How does an antibody grip a surface where greasy side chains sit right beside charged ones? The target, a phosphopantetheine-binding protein from Phreatobacter, presents a mostly helical site that mixes methionines, leucines and tyrosines with acidic and small polar residues. A binder has to cover the hydrocarbon without stranding polar groups away from water.

Target sequence: MTDTASAFGDDQLTRDLVEVIAKEGMVDLNGVGPDTTLESLNIASVDYMMILAAIEEKFQVYVPMDESLAQVKDVGGLIAVLKEHIQKAQQA

Starting antibody Fv: VH: EVQLVQSGAEVKKPGSSVKVSCKASGYTFTKGSMHWVRQAPGQGLEWIGEIDPEDGETNYNQKFKDRATLTVDKSTSTAYMELSSLRSEDTAVYYCARVLGFGIFVIPFDIWGQGTLVTVSS VL: DIQMTQSPSSVSASVGDRVTITCKASQGIDNHLAWYQQKPGKSPKLLIYAANRFQSGVPSRFSDSGSGTDFTLTISSLQPEDFATYFCQQYESTPWTFGGGTKVEIK

Computed backbone of the complex, before any changes:
Amino acid sequence: MTDTASAFGDDQLTRDLVEVIAKEGMVDLNGVGPDTTLESLNIASVDYMMILAAIEEKFQVYVPMDESLAQVKDVGGLIAVLKEHIQKAQQA
Amino acid sequence: EVQLVQSGAEVKKPGSSVKVSCKASGYTFTKGSMHWVRQAPGQGLEWIGEIDPEDGETNYNQKFKDRATLTVDKSTSTAYMELSSLRSEDTAVYYCARVLGFGIFVIPFDIWGQGTLVTVSS
Amino acid sequence: DIQMTQSPSSVSASVGDRVTITCKASQGIDNHLAWYQQKPGKSPKLLIYAANRFQSGVPSRFSDSGSGTDFTLTISSLQPEDFATYFCQQYESTPWTFGGGTKVEIK
């Protein structure tokens, strides 16, 4: 249990998403909060696509680049959109 | 349904100006930037510029900077492109097109208007 | 400005043929490349963006590959509805620029 995961929420889905983002983005998320902008993480665009691919594989979902994802500006917003897609797919 | 509906075809004389409208519907107008692209008959595509409908901030292709003016009217969800000092080589179909996103997750030109033919002839 | 060099400018092909279109950027564009299909008298239609993300409804016979400066679009088995002009486009830096187009014609 790290303080990074608790800044975004303590459910298992949130912890899994934070872990994938940190690993695939090769970024240390310590001290990162939900209001931290995606630009400030200095993750390359191709690595964001790898993050999405890893999430799709882990959760067996497709994450479209839809209007909700396109409007995301910060880490909290990204996690919220990803959780929404995963939860919808699991309810099917 | 997301739509971009453009004003009708125009026939213009050299030296005059044209103003093309692009009415957006089916989405929140400020949730994407509006771009303008033209295509001369039988030719490729050329980017004119973009406008952020939230604050009206523009960015122009240097080729058009002195002659093109992009504006928006948020109350009618309508974008406008005005091109001045028209020449015969400005004869083209002019498109408005939406770009979703302003940050990392950008989707270029996911929706296009139907196009507006502007003919410039003596 | 980033120049986009697209080849071939045209190809004559039969239904069922494999068609490959190439697009080369004059400098690195990361994955900020899109492909559009345009039929006569119609607006362009987005097929692929971010070099490997497909718009909804794009058939699986379309694929792309590439990195940095060299990109390809492949139609694995050409269908009658695929006869159109295809454009690549970079959106890494303004002005955004397009390739010259590839007209895919029925033989």

Every structure and outcome here is computed, with nothing measured in a lab. Residues are numbered sequentially along each chain, not by an antibody scheme, and the binder's are marked heavy or light. Each mutant is built on and compared with the template, the best design so far.

What does a hydroxyl do in CDR-H3, with heavy F105Y? It is predicted to weaken binding. Heavy Phe105 nestles among target Tyr48, Met49, Leu52, Met65, Leu69 and Leu78, whereas the mutant cannot be placed reliably. The likely trouble is the cost of burying a polar group in so oily a pocket.

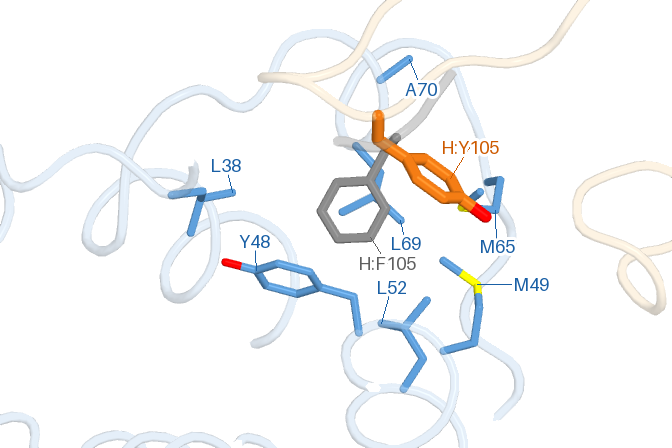
Heavy F105Y laid onto the template's pose, with the old side chain gray, the new one orange, and target residues including Tyr48, Met49 and Leu69 blue. These views use one predicted model apiece and draw its polar contacts as dashes; the text counts only contacts that most of the models share.

What about a charge next door, heavy V106K? Predicted affinity rises sharply, and this mutant becomes the template. Valine had no consistent contact, and lysine only grazes target Ala70. Elsewhere, heavy Lys31 gains a salt bridge to target Glu67, while heavy Phe102 and Ile104 reach target Lys73 and Glu39. Heavy Ile107 leaves target Met65, and light Arg53 loses its links to target Glu56 and Val63. Lysine may suit the acidic surface or reshape the loop, but its own contact does not explain the gain.

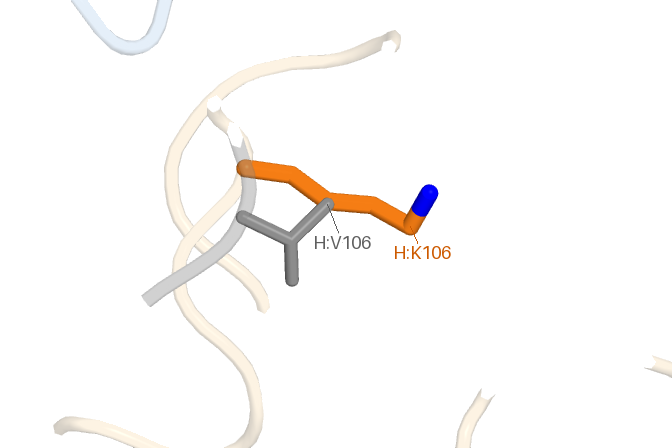
Heavy V106K, with no target residue near enough to be drawn.

Does charge matter in CDR-L1, where light D30N swaps an acid for an amide? The substitution is computed to be unfavorable. Light Asp30 rests against target Ser45 and hydrogen-bonds to its backbone, while asparagine merely brushes Ser45 and Val46. The carboxylate is probably the better acceptor for that bond.

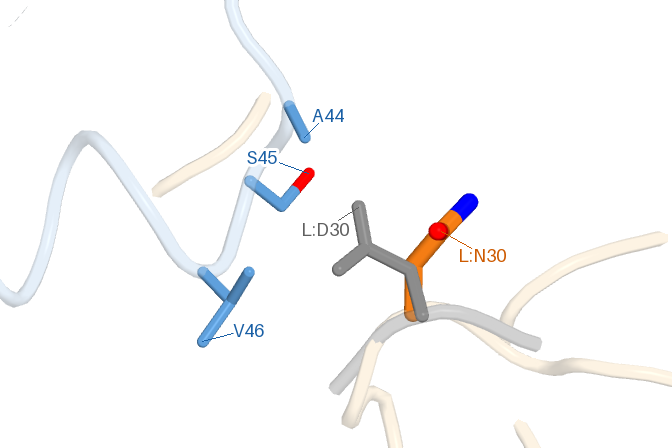
Light D30N beside target Ala44, Ser45 and Val46.

How does a large aromatic fare there, in light D30W? It underperforms in silico. Tryptophan leans on target Val46 but gives up the Ser45 backbone bond, and, as with asparagine, heavy Leu100 loses target Ala70. The new packing apparently cannot repay what is lost.

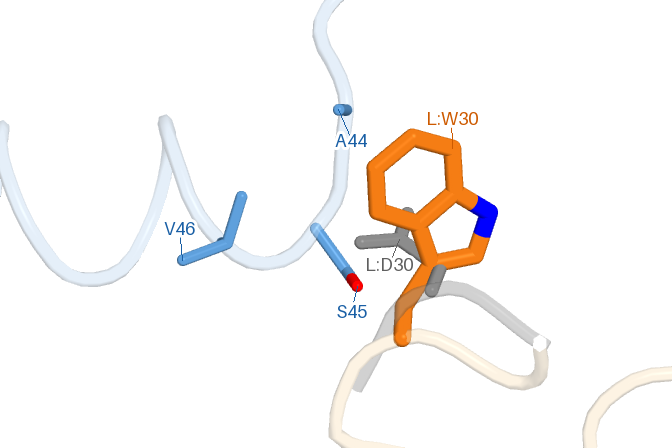
Light D30W near target Ala44, Ser45 and Val46.

What happens one residue along, with light N31I? This is predicted to strengthen binding, and it is carried forward. Light Asn31 hydrogen-bonded to target Ser45 and touched both Ser45 and Val46. Isoleucine forfeits the bond, keeps both neighbors and adds target Met49. The position seems to face the hydrophobic patch, where a nonpolar side chain is worth more than that bond.

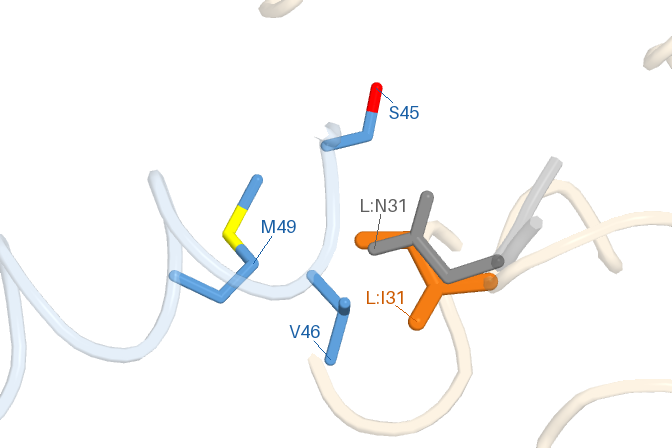
Light N31I with target Ser45, Val46 and Met49.

How does an aliphatic side chain compare with a ring, in heavy F105I? Predicted affinity falls steeply. The phenylalanine's pocket now also includes target Leu38, but the isoleucine mutant has no dependable pose. Being hydrophobic is evidently not enough: a shorter, branched side chain probably cannot fill the space as the flat ring does.

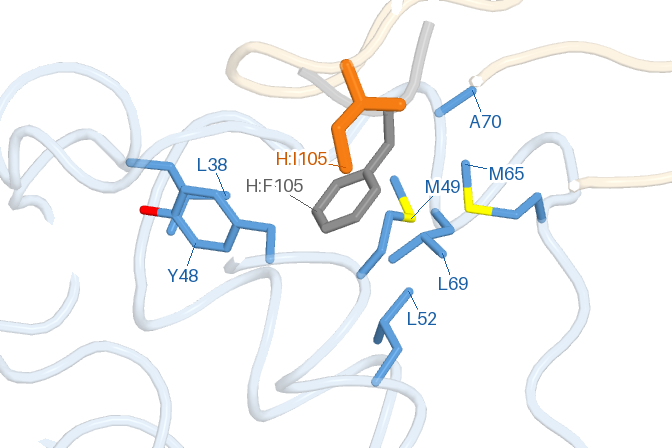
Heavy F105I overlaid on the template's pose among target Leu38, Tyr48, Met49, Leu52, Met65 and Leu69.

What comes of pairing heavy I104V in CDR-H3 with light Y49F in the framework? The pair is predicted to be advantageous, and both substitutions enter the template. Heavy Val104 keeps target Tyr48 but lets go of Leu38. Light Phe49 stays against target Met65, without the tyrosine's hydrogen bond to its backbone, and heavy Ile107 gains target Asp66. This mutant alone cannot say which substitution helps.

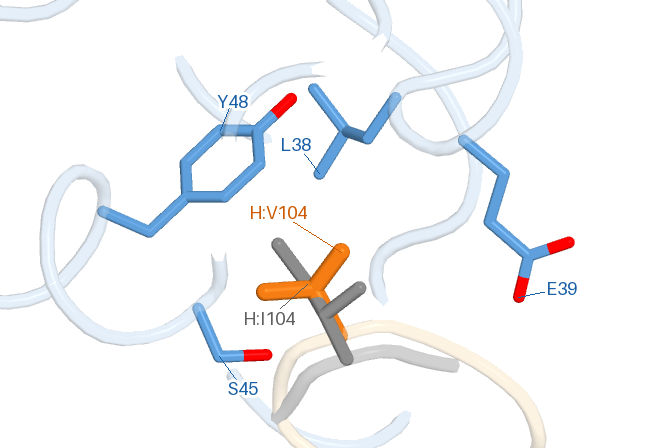
Heavy I104V with target Leu38, Glu39, Ser45 and Tyr48.

What if a CDR-H3 glycine acquires a side chain, as in heavy G101L? The change is predicted to be severely damaging. Heavy Gly101 only skims target Ala70 and Gln71, and with leucine no convincing complex emerges. Glycine may allow a close approach, or a backbone turn that other residues resist.

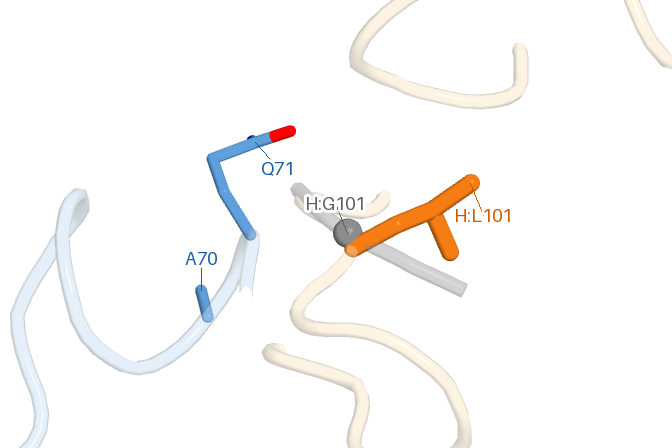
Heavy G101L laid onto the template's pose beside target Ala70 and Gln71.

What does restoring isoleucine do, with heavy V104I? Predicted affinity is essentially unchanged, so the template keeps valine. Both side chains lie against target Tyr48. This points to light Y49F as the source of the pair's earlier gain, though the contacts do not show why losing that hydroxyl helps.

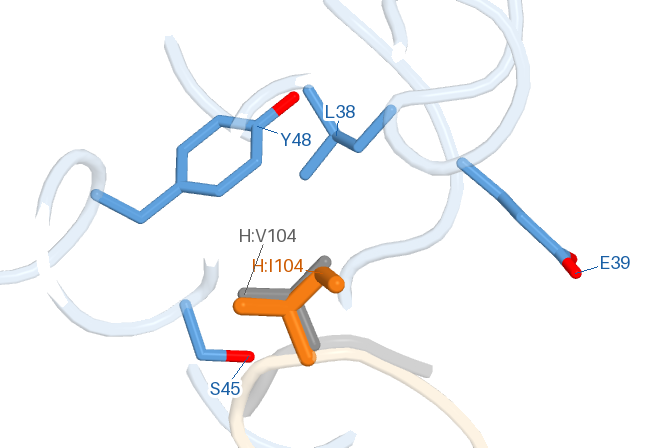
Heavy V104I near target Leu38, Glu39, Ser45 and Tyr48.

How do heavy G101S and light F49Y behave together? They are computed to be strongly unfavorable. Serine keeps only a faint touch on target Ala70, tyrosine still meets target Met65, and the binder shifts. Heavy Arg98 gains a salt bridge to target Glu67, but heavy Lys31 loses its backbone hydrogen bond to target Gln71, and heavy Phe105 loses target Leu38. Either substitution could contribute, and their shares cannot be separated.

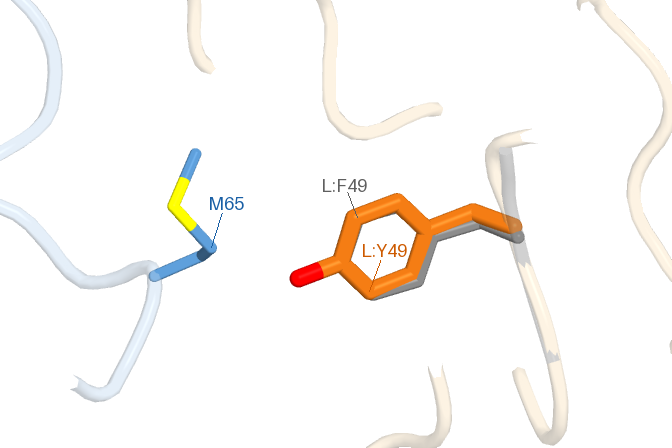
Light F49Y beside target Met65, with the old binder laid onto the new pose.

And heavy G101V combined with heavy V104Y? This mutant underperforms badly in silico. The template's glycine lies near target Ala70 and Gln71 and its valine against target Tyr48, but the mutant's placement is too uncertain to read. Both substitutions add bulk to one loop, so crowding at either position is plausible.

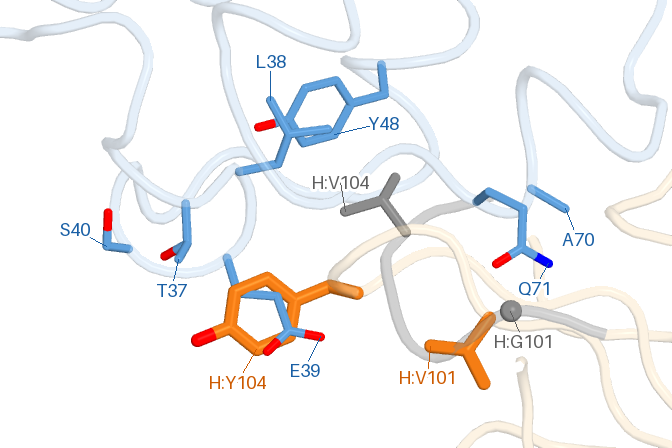
Heavy G101V and V104Y overlaid on the template's pose, with target residues including Leu38, Tyr48, Ala70 and Gln71.

What does heavy G101I do by itself? It is predicted to weaken binding greatly. Glycine's slight contact with target Ala70 and Gln71 gives way to a complex with no trustworthy arrangement. Together with the leucine mutant, this suggests that bulk at this position is enough to upset the fit.

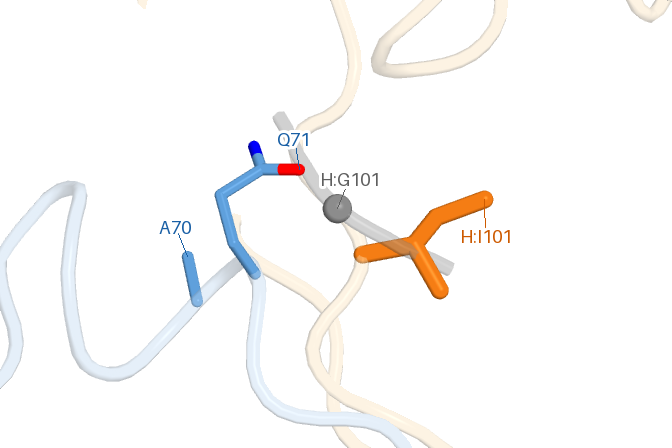
Heavy G101I laid onto the template's pose near target Ala70 and Gln71.

Does ring removal matter in the framework, with light F49V? It is predicted to be tolerated, with no real gain, and phenylalanine stays. Valine still touches target Met65. Heavy Ile107 now reaches that methionine too, while light Arg53 meets target Leu52 and hydrogen-bonds to the backbone of target Val63. These neighbors may make up for the smaller side chain.

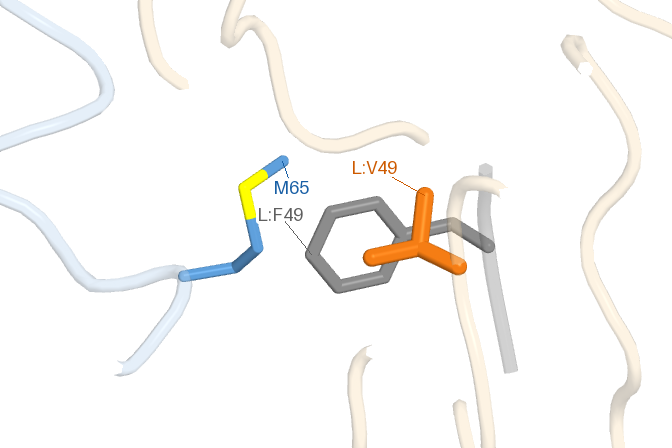
Light F49V next to target Met65.

How is a polar ring received in CDR-H3, with heavy I107H? Predicted affinity drops a long way. Isoleucine sits against target Asp66 and Ala70, while histidine keeps Ala70 and trades Asp66 for Met65 as the binder moves. Despite some new contacts, light Asp30 loses its bond to target Ser45 and heavy Phe105 loses target Leu38. Histidine's shape or polarity seems to push the wider interface out of register.

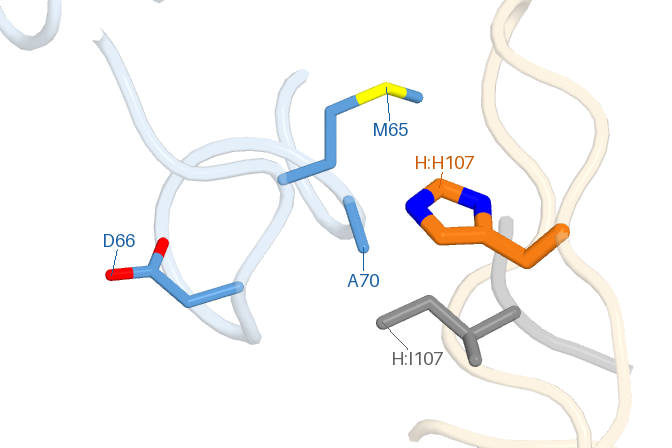
Heavy I107H with target Met65, Asp66 and Ala70.

What does light D30W do now that its neighbor is light Ile31? On this template it is predicted to be highly damaging. Tryptophan spreads over target Ser45, Val46 and Met49, but the aspartate's bond to the Ser45 backbone is gone. Heavy Phe105 also loses target Leu38 and Met49, and light Ile31 loses target Ser45. The large ring appears to compete for surface that other residues already use well.

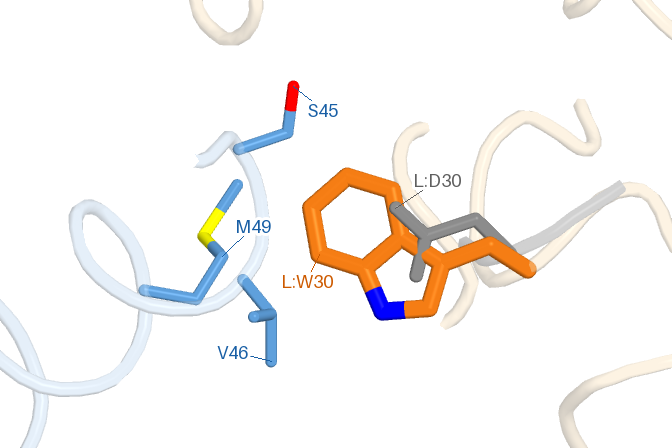
Light D30W with target Ser45, Val46 and Met49, the old binder laid onto the new pose.

What follows from removing a side chain, in heavy V104G? The result is computed to be very unfavorable. Valine rested on target Tyr48, and the glycine mutant cannot be positioned with any confidence. Since valine and isoleucine perform alike, a branched side chain probably serves both to cover the tyrosine and to stiffen the loop.

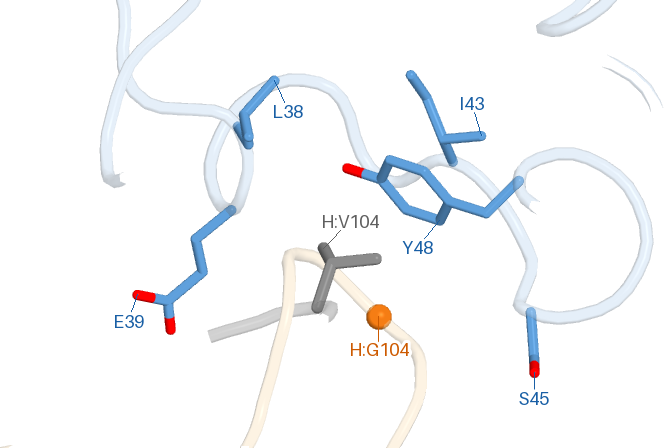
Heavy V104G overlaid on the template's pose, with target residues including Leu38, Glu39 and Tyr48.

The best design of the series carries heavy I104V and V106K with light N31I and Y49F. It far outperforms the starting Fv in silico, although its interface is predicted with only moderate confidence.

Its sequence: VH: EVQLVQSGAEVKKPGSSVKVSCKASGYTFTKGSMHWVRQAPGQGLEWIGEIDPEDGETNYNQKFKDRATLTVDKSTSTAYMELSSLRSEDTAVYYCARVLGFGVFKIPFDIWGQGTLVTVSS VL: DIQMTQSPSSVSASVGDRVTITCKASQGIDIHLAWYQQKPGKSPKLLIFAANRFQSGVPSRFSDSGSGTDFTLTISSLQPEDFATYFCQQYESTPWTFGGGTKVEIK

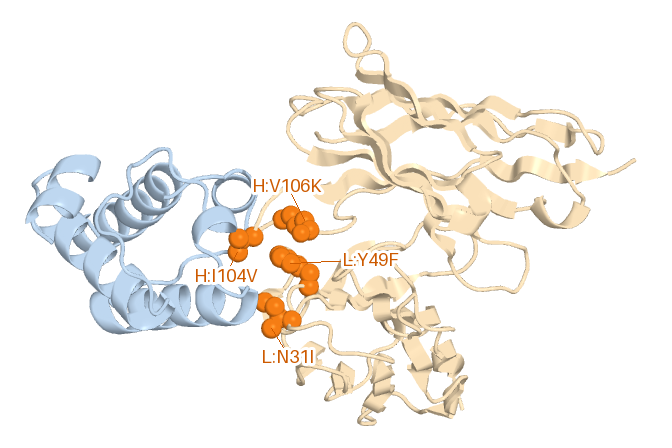
The whole final complex, with the target pale blue, the binder pale orange and the side chains that differ from the start as orange spheres.

So what does this target want? The predictions favor phenylalanine at heavy 105, in the pocket formed by target Leu38, Tyr48, Met49, Leu52, Met65, Leu69 and Leu78. Around it, they favor glycine at heavy 101, valine or isoleucine at heavy 104 against target Tyr48, and isoleucine at heavy 107 against target Asp66 and Ala70. Lysine is strongly preferred to valine at heavy 106, despite hardly touching the target.

On the light chain, they favor aspartate at 30 to bond with the target's Ser45 backbone, isoleucine at 31 to cover target Val46 and Met49, and a nonpolar phenylalanine or valine at 49 against target Met65. They argue against a hydroxyl or the loss of the ring at heavy 105, bulk at heavy 101, glycine at heavy 104 and histidine at heavy 107, and against trading light Asp30's hydrogen bond for an amide or a large aromatic.